# Mutating a nanobody against a bacterial L,D-TPase catalytic domain-containing protein

The target was a bacterial L,D-TPase catalytic domain-containing protein.

Target sequence: MLDLVASLVVDLSDQKLTVYNSNHDVVRVIPVSTGKASTPTPIFDTKVFTKYRAVTLRGRTYTVPGVPYTMCVSANEAICMHAAPWQENAGKAFGVPRSNGCVRMPLAHARWLFENTPKGTPVSIQA

Starting nanobody, numbered sequentially like the target: QLQLVESGGGLVQAGGSMRLSCAASGTSDIANMGWHRQAPGKQRELVAKIGAFLEYYDDSVKGRFTISRDNTKNTVYLQMNSLKVEDTAVYYCAAKLGSTPDQWYWGQGTQVTVSS

Co-folded model of the target and the binder:
């Protein structure tokens, strides 16, 4: 059996996350919202470090409780990928940078990715 | 060398409150910090952790416990409210270093006893 999720590529310019299996076939293309120009998502190669079904995200000016399906891709957990149901419920399209640095995605895609992506999965964040 | 020093444990009645503190010293490479607990006869479990922009809580403590930090002192706190007998455990401060992000480093632990 091939691994369904073997690597993830986040394209900042296209605002898409591409899921590859162990044969390097595209399994899914997910529209995302990454960091705004004032709070950009950094370009780097990394991996999934940690996974949480729900977390609170807290910055200097914001608190977002109950953020579901969170996978962090930096060791200090500053950069994570997660669902953004508040964005989806407000009718704000994915495919446009909107976040304070994290990779937001639609809830159904976030759930699928969370359930199928092991810790250690390579993640590349590219321009 | 990383050192974690806990304080604040003790005896408290059910419904009461207690605040634990953990000061970290000896490195600047701390990725995140948190609190674990171990009740008698049970495995150590994660209670709460705090990173750069993320807080996590175990379901059994959500709404009752709050983790916070003072970045100027490299200190993390656990405010425990509405304590229950089931919260009785040794509470351990823990940290992960950026260089070894898969490994928890532990303090000595502090006893919290909640009496009915």
């Amino acid at each position: 059996m091939l691994d369904l999720v073997a690597s993830l590529v986040v394209d900042l310019s296209d605002q898409k996350l591409t899921v590859y299996n162990s044969n390097h076939d595209v399994v899914r293309v997910i529209p995302v919202s990454t960091g705004k120009a004032s709070t950009p998502t950094p370009i780097f190669d990394t991996k999934v470090f940690t996974k949480y079904r729900a977390v609170t995200l807290r910055g200097r000016t914001y608190t977002v409780p109950g953020v579901p399906y969170t996978m962090c891709v930096s060791a200090n957990e500053a950069i994570c990928m997660h669902a953004a149901p508040w964005q989806e419920n407000a009718g704000k399209a994915f495919g446009v940078p909107r976040s304070n640095g994290c990779v937001r995605m639609p809830l159904a895609h976030a759930r699928w990715l969370f359930e199928n992506t092991p810790k250690g999965t390579p993640v590349s964040i590219q321009a | 060398q990383l050192q974690l020093v806990e304080s604040g444990g003790g005896l408290v009645q059910a419904g009461g409150s207690m605040r634990l503190s953990c000061a970290a010293s000896g490195t600047s490479d701390i990725a995140n910090m948190g609190w674990h607990r171990q009740a008698p006869g049970k495995q150590r479990e994660l209670v709460a952790k705090i990173g750069a922009f993320l807080e996590y809580y175990d379901d059994s403590v959500k709404g009752r416990f709050t983790i916070s930090r003072d970045n100027t002192k490299n200190t993390v706190y656990l405010q425990m409210n509405s304590l229950k007998v089931e919260d009785t455990a040794v509470y351990y401060c823990a940290a992960k270093l950026g260089s070894t992000p898969d490994q928890w480093y532990w303090g000595q632990g502090t006893q919290v006893t909640v009496s009915s």

All structures and binding outcomes here were predicted from models of the complex, and none was measured.

## L54Y/E55D/Y56R

The first variant changed three neighbours in the binder's CDR2 loop. L54 and Y56 had rested against target Y52 and V55, while E55 made a backbone hydrogen bond with target T56 and a salt bridge with target R58. Following these mutations, the predicted complex was far less stable, so the starting design remained the reference.

No reliable binding pose emerged. Shortening the acid and replacing a packing ring with a charge could both have hurt, but their effects were not separated.

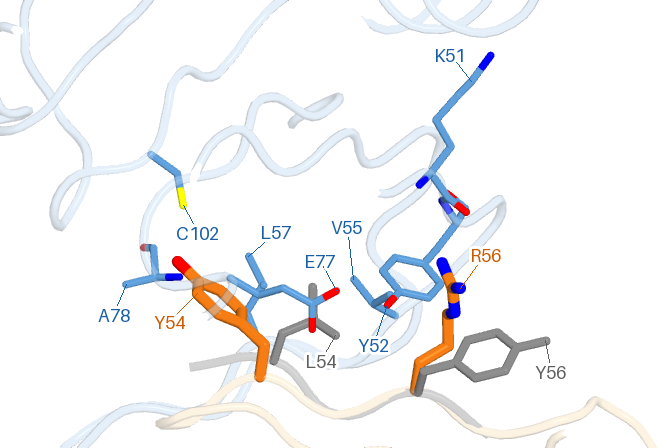
L54Y and Y56R laid onto the earlier pose near target Y52, V55 and E77, with old side chains gray, new ones orange and target residues blue. The close-ups each come from a single predicted structure, whose polar contacts are dashed; the text counts only contacts that most of the models share.

## F53I/L54A/G98Y

Binder F53 had touched target A78 and shared a backbone hydrogen bond with target R58. Binder L54 lay against target Y52 and V55, and G98 in CDR3 had no steady partner. When F53I/L54A/G98Y was introduced, predicted binding improved, and this variant became the reference.

I53 kept the old contacts and added packing against target L57 and R58. The binder's smaller A54 met target E77, while Y98 leaned on target A75 and N76, hydrogen-bonding to the latter. A closer CDR2 fit, the new CDR3 contacts or both may have helped.

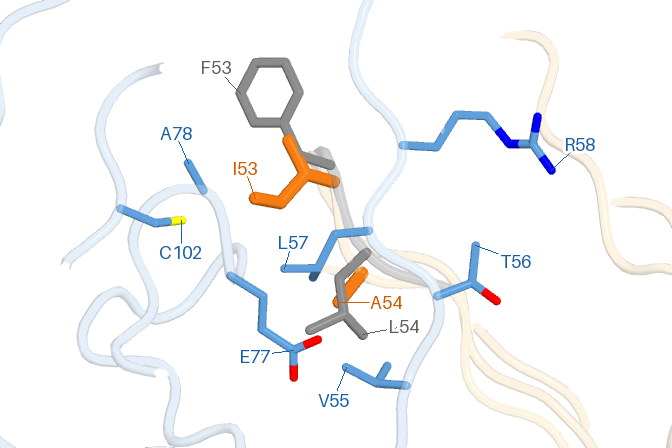
F53I and L54A near target L57, R58, E77 and A78.

## K49Y

Binder K49, in CDR2, had formed a hydrogen bond to target Y52 and a salt bridge with target E77. Predicted binding strength for K49Y seemed far lower than for the reference.

The variant could not be placed with confidence. Tyrosine lacks lysine's charge and flexibility, and its bulky ring probably suited this polar spot poorly.

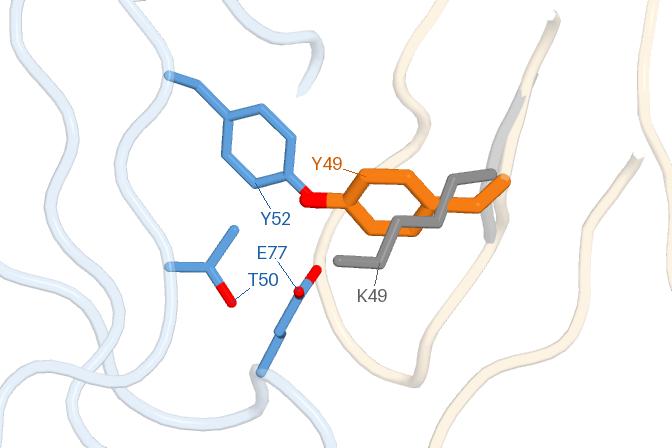
K49Y laid onto the earlier pose beside target T50, Y52 and E77.

## A52V

Binder A52, also in CDR2, had sat against target N76 and A78, with a backbone hydrogen bond to N76. Following A52V, the modelled complex was more stable, and the mutation was carried forward.

Valine preserved those contacts, while its neighbour I53 gained packing against target C80 and a backbone hydrogen bond with target E77. Valine's branched side chain restricts backbone motion, which may have settled the loop closer to the target.

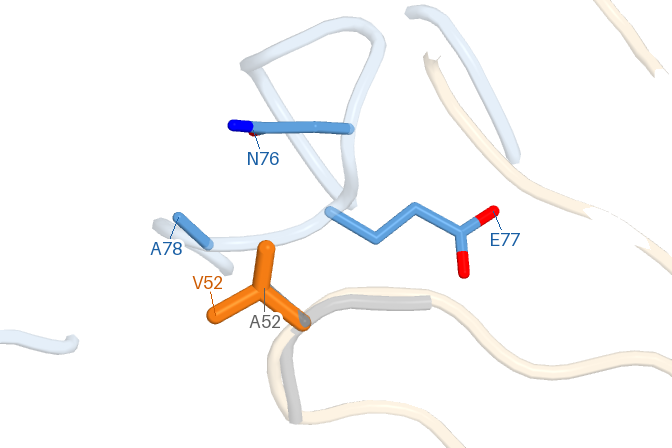
A52V beside target N76, E77 and A78.

## V52A/I53G/A54L

This variant reversed two earlier mutations and removed the side chain of binder I53, which had touched target L57, R58, A78 and C80. Binder V52 had contacted target N76 and A78, and binder A54 target E77. With all three mutations introduced, predicted binding declined sharply.

G53 retained only its backbone bond to target R58, although L54 reached target Y52 and V55 again. Lost hydrophobic packing at position 53 was a plausible contributor, alongside the loss of the helpful valine.

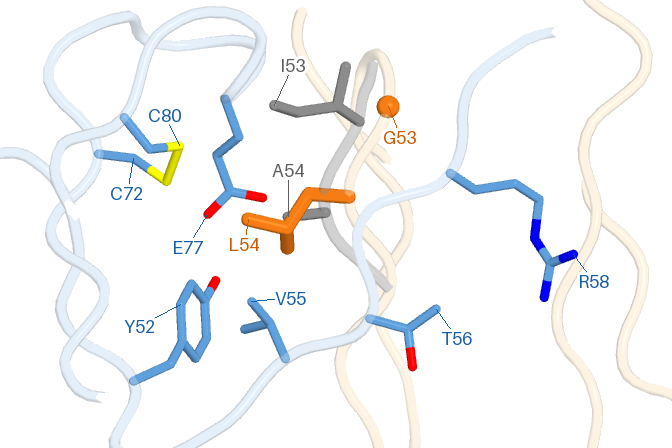
I53G and A54L among target Y52, V55, R58, E77 and C80.

## V52F

V52F put an aromatic ring where the binder's valine had met target N76 and A78. Computed binding strength seemed lower than for the reference.

Phenylalanine kept the same partners and backbone bond, but binder I53 lost target C80. With valine ahead of both alanine and phenylalanine, an intermediate size apparently positioned the neighbouring residue best.

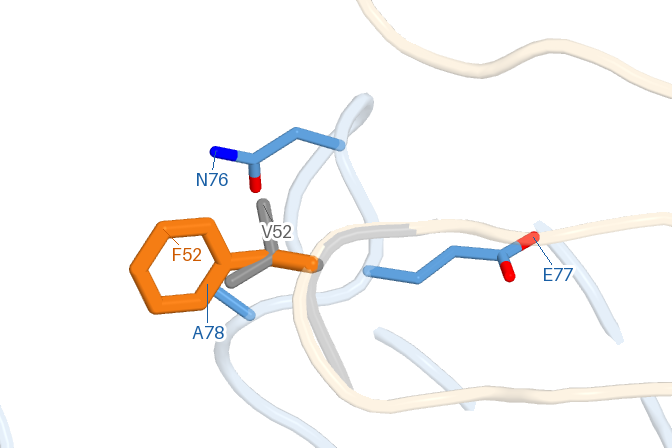
V52F beside target N76, E77 and A78.

## I53W/A54H

Both mutations enlarged CDR2 side chains. Binder I53 had nestled among target L57, R58, A78 and C80, and binder A54 against target E77. Following I53W/A54H, the predicted complex was much less stable.

There was no dependable pose to inspect. The two rings may have crowded a stretch where the backbones needed to approach closely enough to hydrogen-bond.

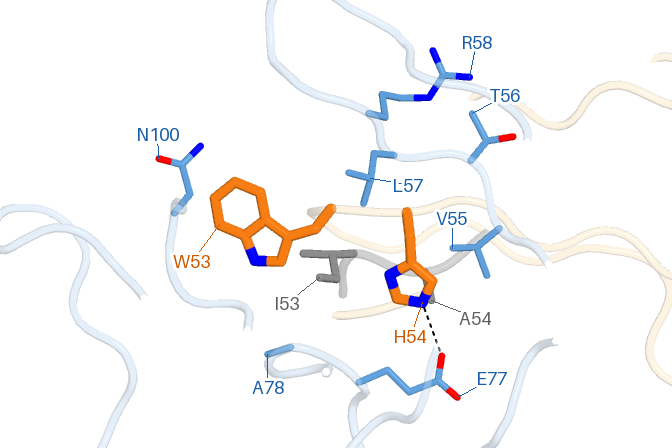
I53W and A54H near target L57, R58, E77 and A78.

## G51A/A54L

Binder G51, in CDR2, had only grazed target N76 and E77, and binder A54 had rested on that same glutamate. When G51A/A54L was introduced into the reference, modelled binding fell steeply.

A51 touched target E77, and L54 met target Y52 and V55. However, binder I53 lost target L57 and C80, along with its backbone bond to target E77. Added bulk at either position may have displaced the loop, costing more than the new contacts returned.

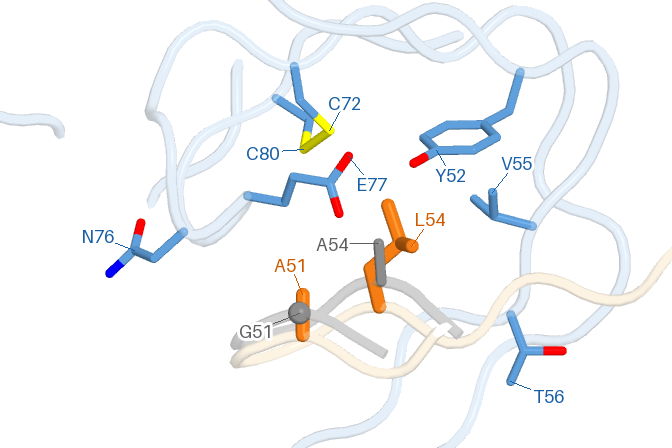
A54L and G51A near target Y52, V55, N76 and E77.

## Y56F

Y56F removed the hydroxyl from a binder ring that had lain against target Y52. Predicted binding strength seemed about level with the reference, which kept its tyrosine.

F56 packed against the same residue, suggesting that the ring supplied the contact and the hydroxyl added little.

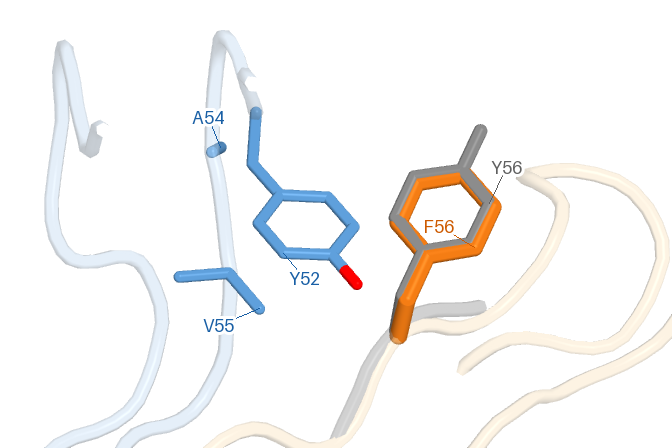
Y56F beside target Y52, A54 and V55.

## V52S/A54I

Binder V52 had packed against target N76 and A78, and binder A54 against target E77. Following V52S/A54I, the computed complex was far less stable.

S52 kept its backbone bond to target N76 but no longer packed against it. I54 reached widely, to target Y52, V55, C72, E77 and C80, while binder I53 lost its C80 contact and E77 backbone bond. The new isoleucine may have competed with its neighbour for space, although losing valine could also explain the changes at I53.

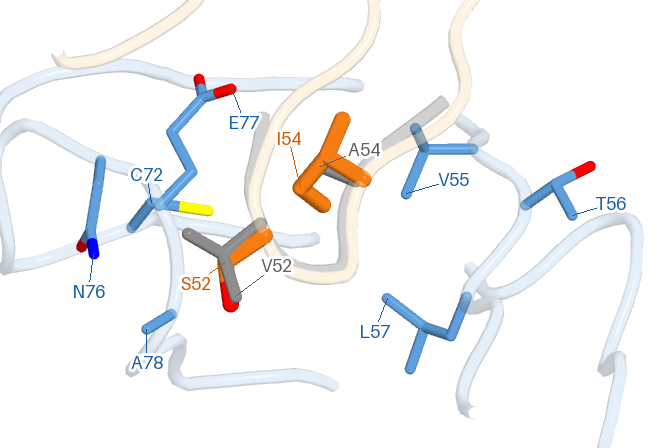
A54I and V52S near target V55, C72, N76, E77 and A78.

## N32I/Y98H

Binder N32, in CDR1, had hydrogen-bonded to the backbone of target A75. Binder Y98 had touched target A75 and N76, with a hydrogen bond to N76. When N32I/Y98H was introduced, predicted binding improved, and both mutations entered the reference.

I32 packed against target N76 and E77, and H98 against N76 alone. Both hydrogen bonds disappeared, as did the salt bridge from binder K49 to target E77. Polar side chains also offer carbon surfaces, and covering these with isoleucine may have outweighed the losses, but neither mutation was tested alone.

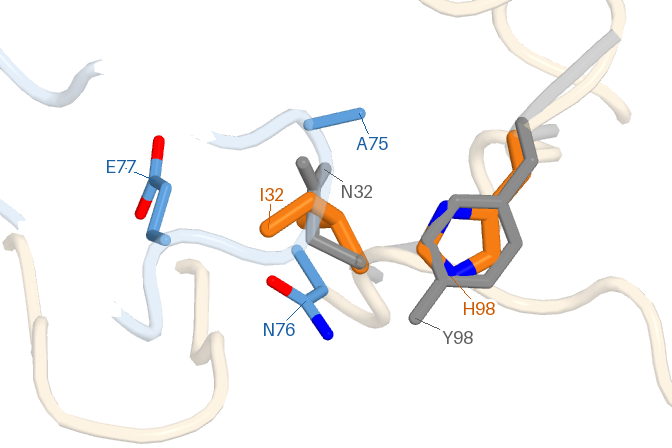
N32I and Y98H beside target A75, N76 and E77.

## K49W/I53Y

Binder K49 had still touched and hydrogen-bonded to target Y52, while binder I53 contacted target L57, A78 and C80. Modelled binding strength for K49W/I53Y seemed much lower than for the reference.

No convincing pose was found. Large rings at each position had already accompanied steep predicted losses, so crowding at either was plausible.

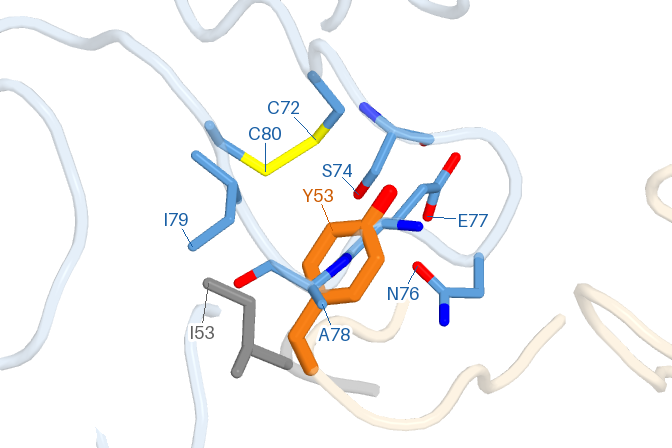
I53Y laid onto the earlier pose near target C72, E77, A78 and C80.

## G51L

G51L added a sizeable side chain where the binder's glycine had merely brushed target N76 and E77. Following this single mutation, the predicted complex was far less stable.

The binder had no well-defined placement. Glycine probably mattered by leaving room or permitting a particular backbone shape, so sparse contacts did not mean that the position was free to change.

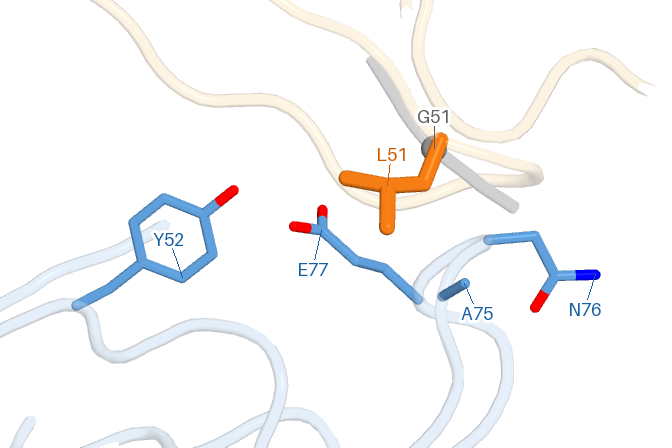
G51L laid onto the earlier pose near target Y52, N76 and E77.

## K49H/I53V

These mutations replaced the binder lysine that had engaged target Y52 and shortened the isoleucine facing target L57, A78 and C80. When they were introduced into the reference, predicted binding declined.

H49 preserved both the packing and the hydrogen bond with target Y52. V53 kept its backbone bonds but lost all its packing, and binder I32 lost target N76. The contacts pointed to valine being too short, though histidine may have contributed.

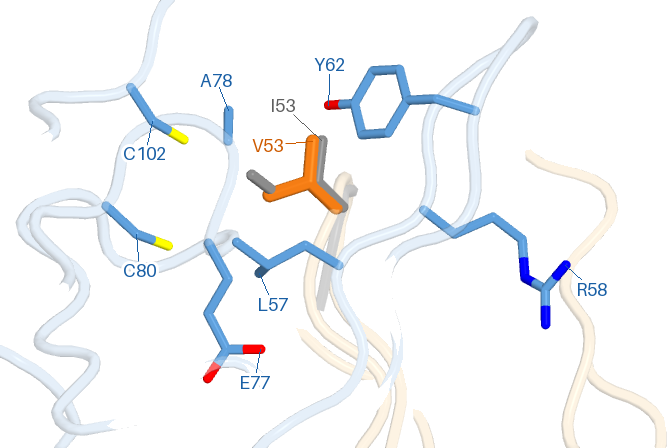
I53V near target L57, R58, A78 and C80.

## I32F/G51R

Binder I32 had rested on target N76 and E77, the same pair that binder G51 lightly touched. Expected binding strength for I32F/G51R seemed far below that of the reference.

The pose was too uncertain to assign contacts. Arginine may have caused the same trouble as leucine at position 51, leaving the effect of phenylalanine unknown.

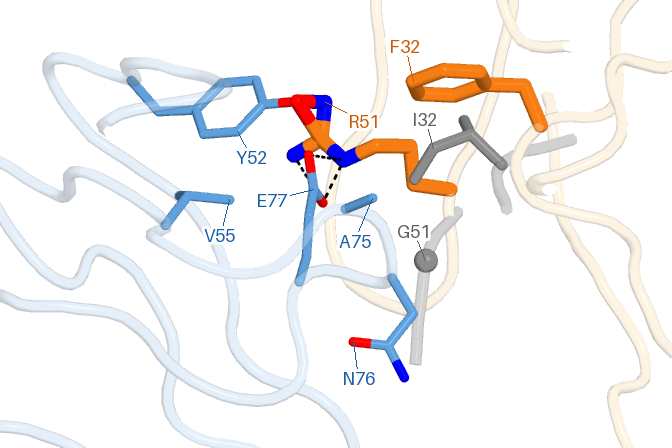
G51R and I32F near target Y52, A75, N76 and E77.

## I53W/A54I/E55R

Binder I53 had packed against target L57, A78 and C80, and binder A54 against target E77. Binder E55 had lain along target T56 and paired with target R58. Following I53W/A54I/E55R, the modelled complex was much less stable.

No trustworthy arrangement emerged. The charge reversal would be expected to turn a salt bridge into repulsion, and the two larger neighbours may have added crowding.

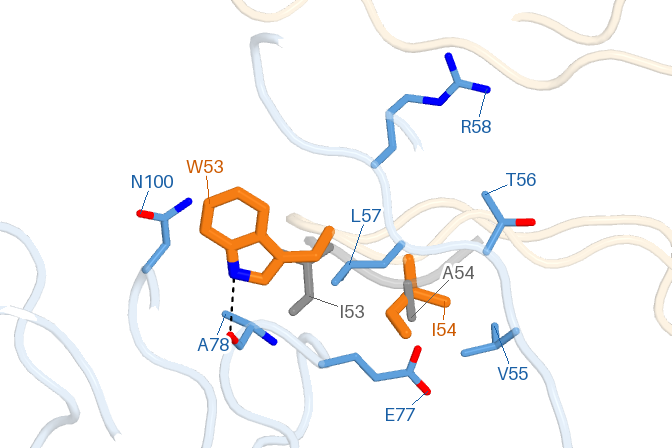
I53W and A54I near target T56, L57, R58, E77 and A78.

## G51R/I53L/Y56R

Binder G51 had skimmed target N76 and E77, I53 had met target L57, A78 and C80, and Y56 had leaned on target Y52. When G51R/I53L/Y56R was introduced, predicted binding dropped sharply.

New contacts could not be read reliably. Replacing the glycine may have been enough, and losing the ring at position 56 could have compounded it. Leucine at position 53 could not be judged separately.

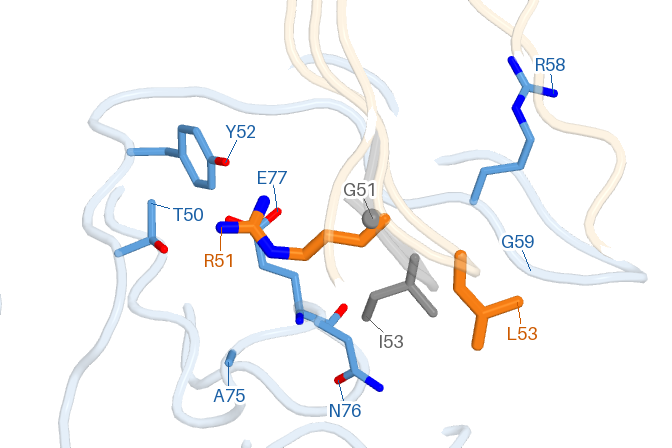
I53L and G51R laid onto the earlier pose near target R58, N76 and E77.

## The final design and what the predictions favored

The best design was the N32I/Y98H variant, which carried N32I/A52V/F53I/L54A/G98H relative to the start. It had a confidently modelled interface and was predicted to bind far better than the starting nanobody.

Final sequence: QLQLVESGGGLVQAGGSMRLSCAASGTSDIAIMGWHRQAPGKQRELVAKIGVIAEYYDDSVKGRFTISRDNTKNTVYLQMNSLKVEDTAVYYCAAKLHSTPDQWYWGQGTQVTVSS

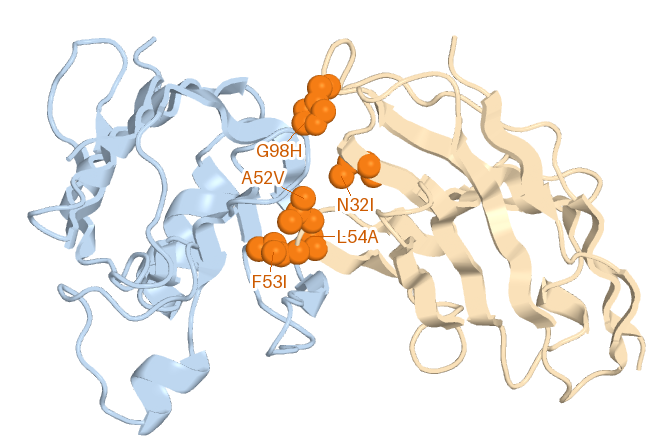
The final complex, with the target pale blue, the binder pale orange and side chains that differ from the start as orange spheres.

The predictions favored an interface carried by CDR2, with the backbone of binder residues 52, 53 and 55 hydrogen-bonded to target N76, E77, R58 and T56. Valine suited binder position 52, the only gain isolated by a single mutation. Isoleucine at 53, reaching target L57, A78 and C80, fared best with a small alanine at 54, though both were judged only in combinations.

Around this core, the favored binder kept glycine at 51, an acid at 55 facing target R58, and lysine at 49 and an aromatic ring at 56 against target Y52. Binder I32 and H98 were favored as a pair around target N76, while binder A31 touched target A75 and N76, and P101 met target F49.

The predictions argued against bulk at binder position 51 and large rings at 49 or 52. Less directly, they disfavored aromatic or shortened side chains at 53, larger ones at 54, and arginine at 55 or 56. New contacts did not pay off in variants where I53 lost its own.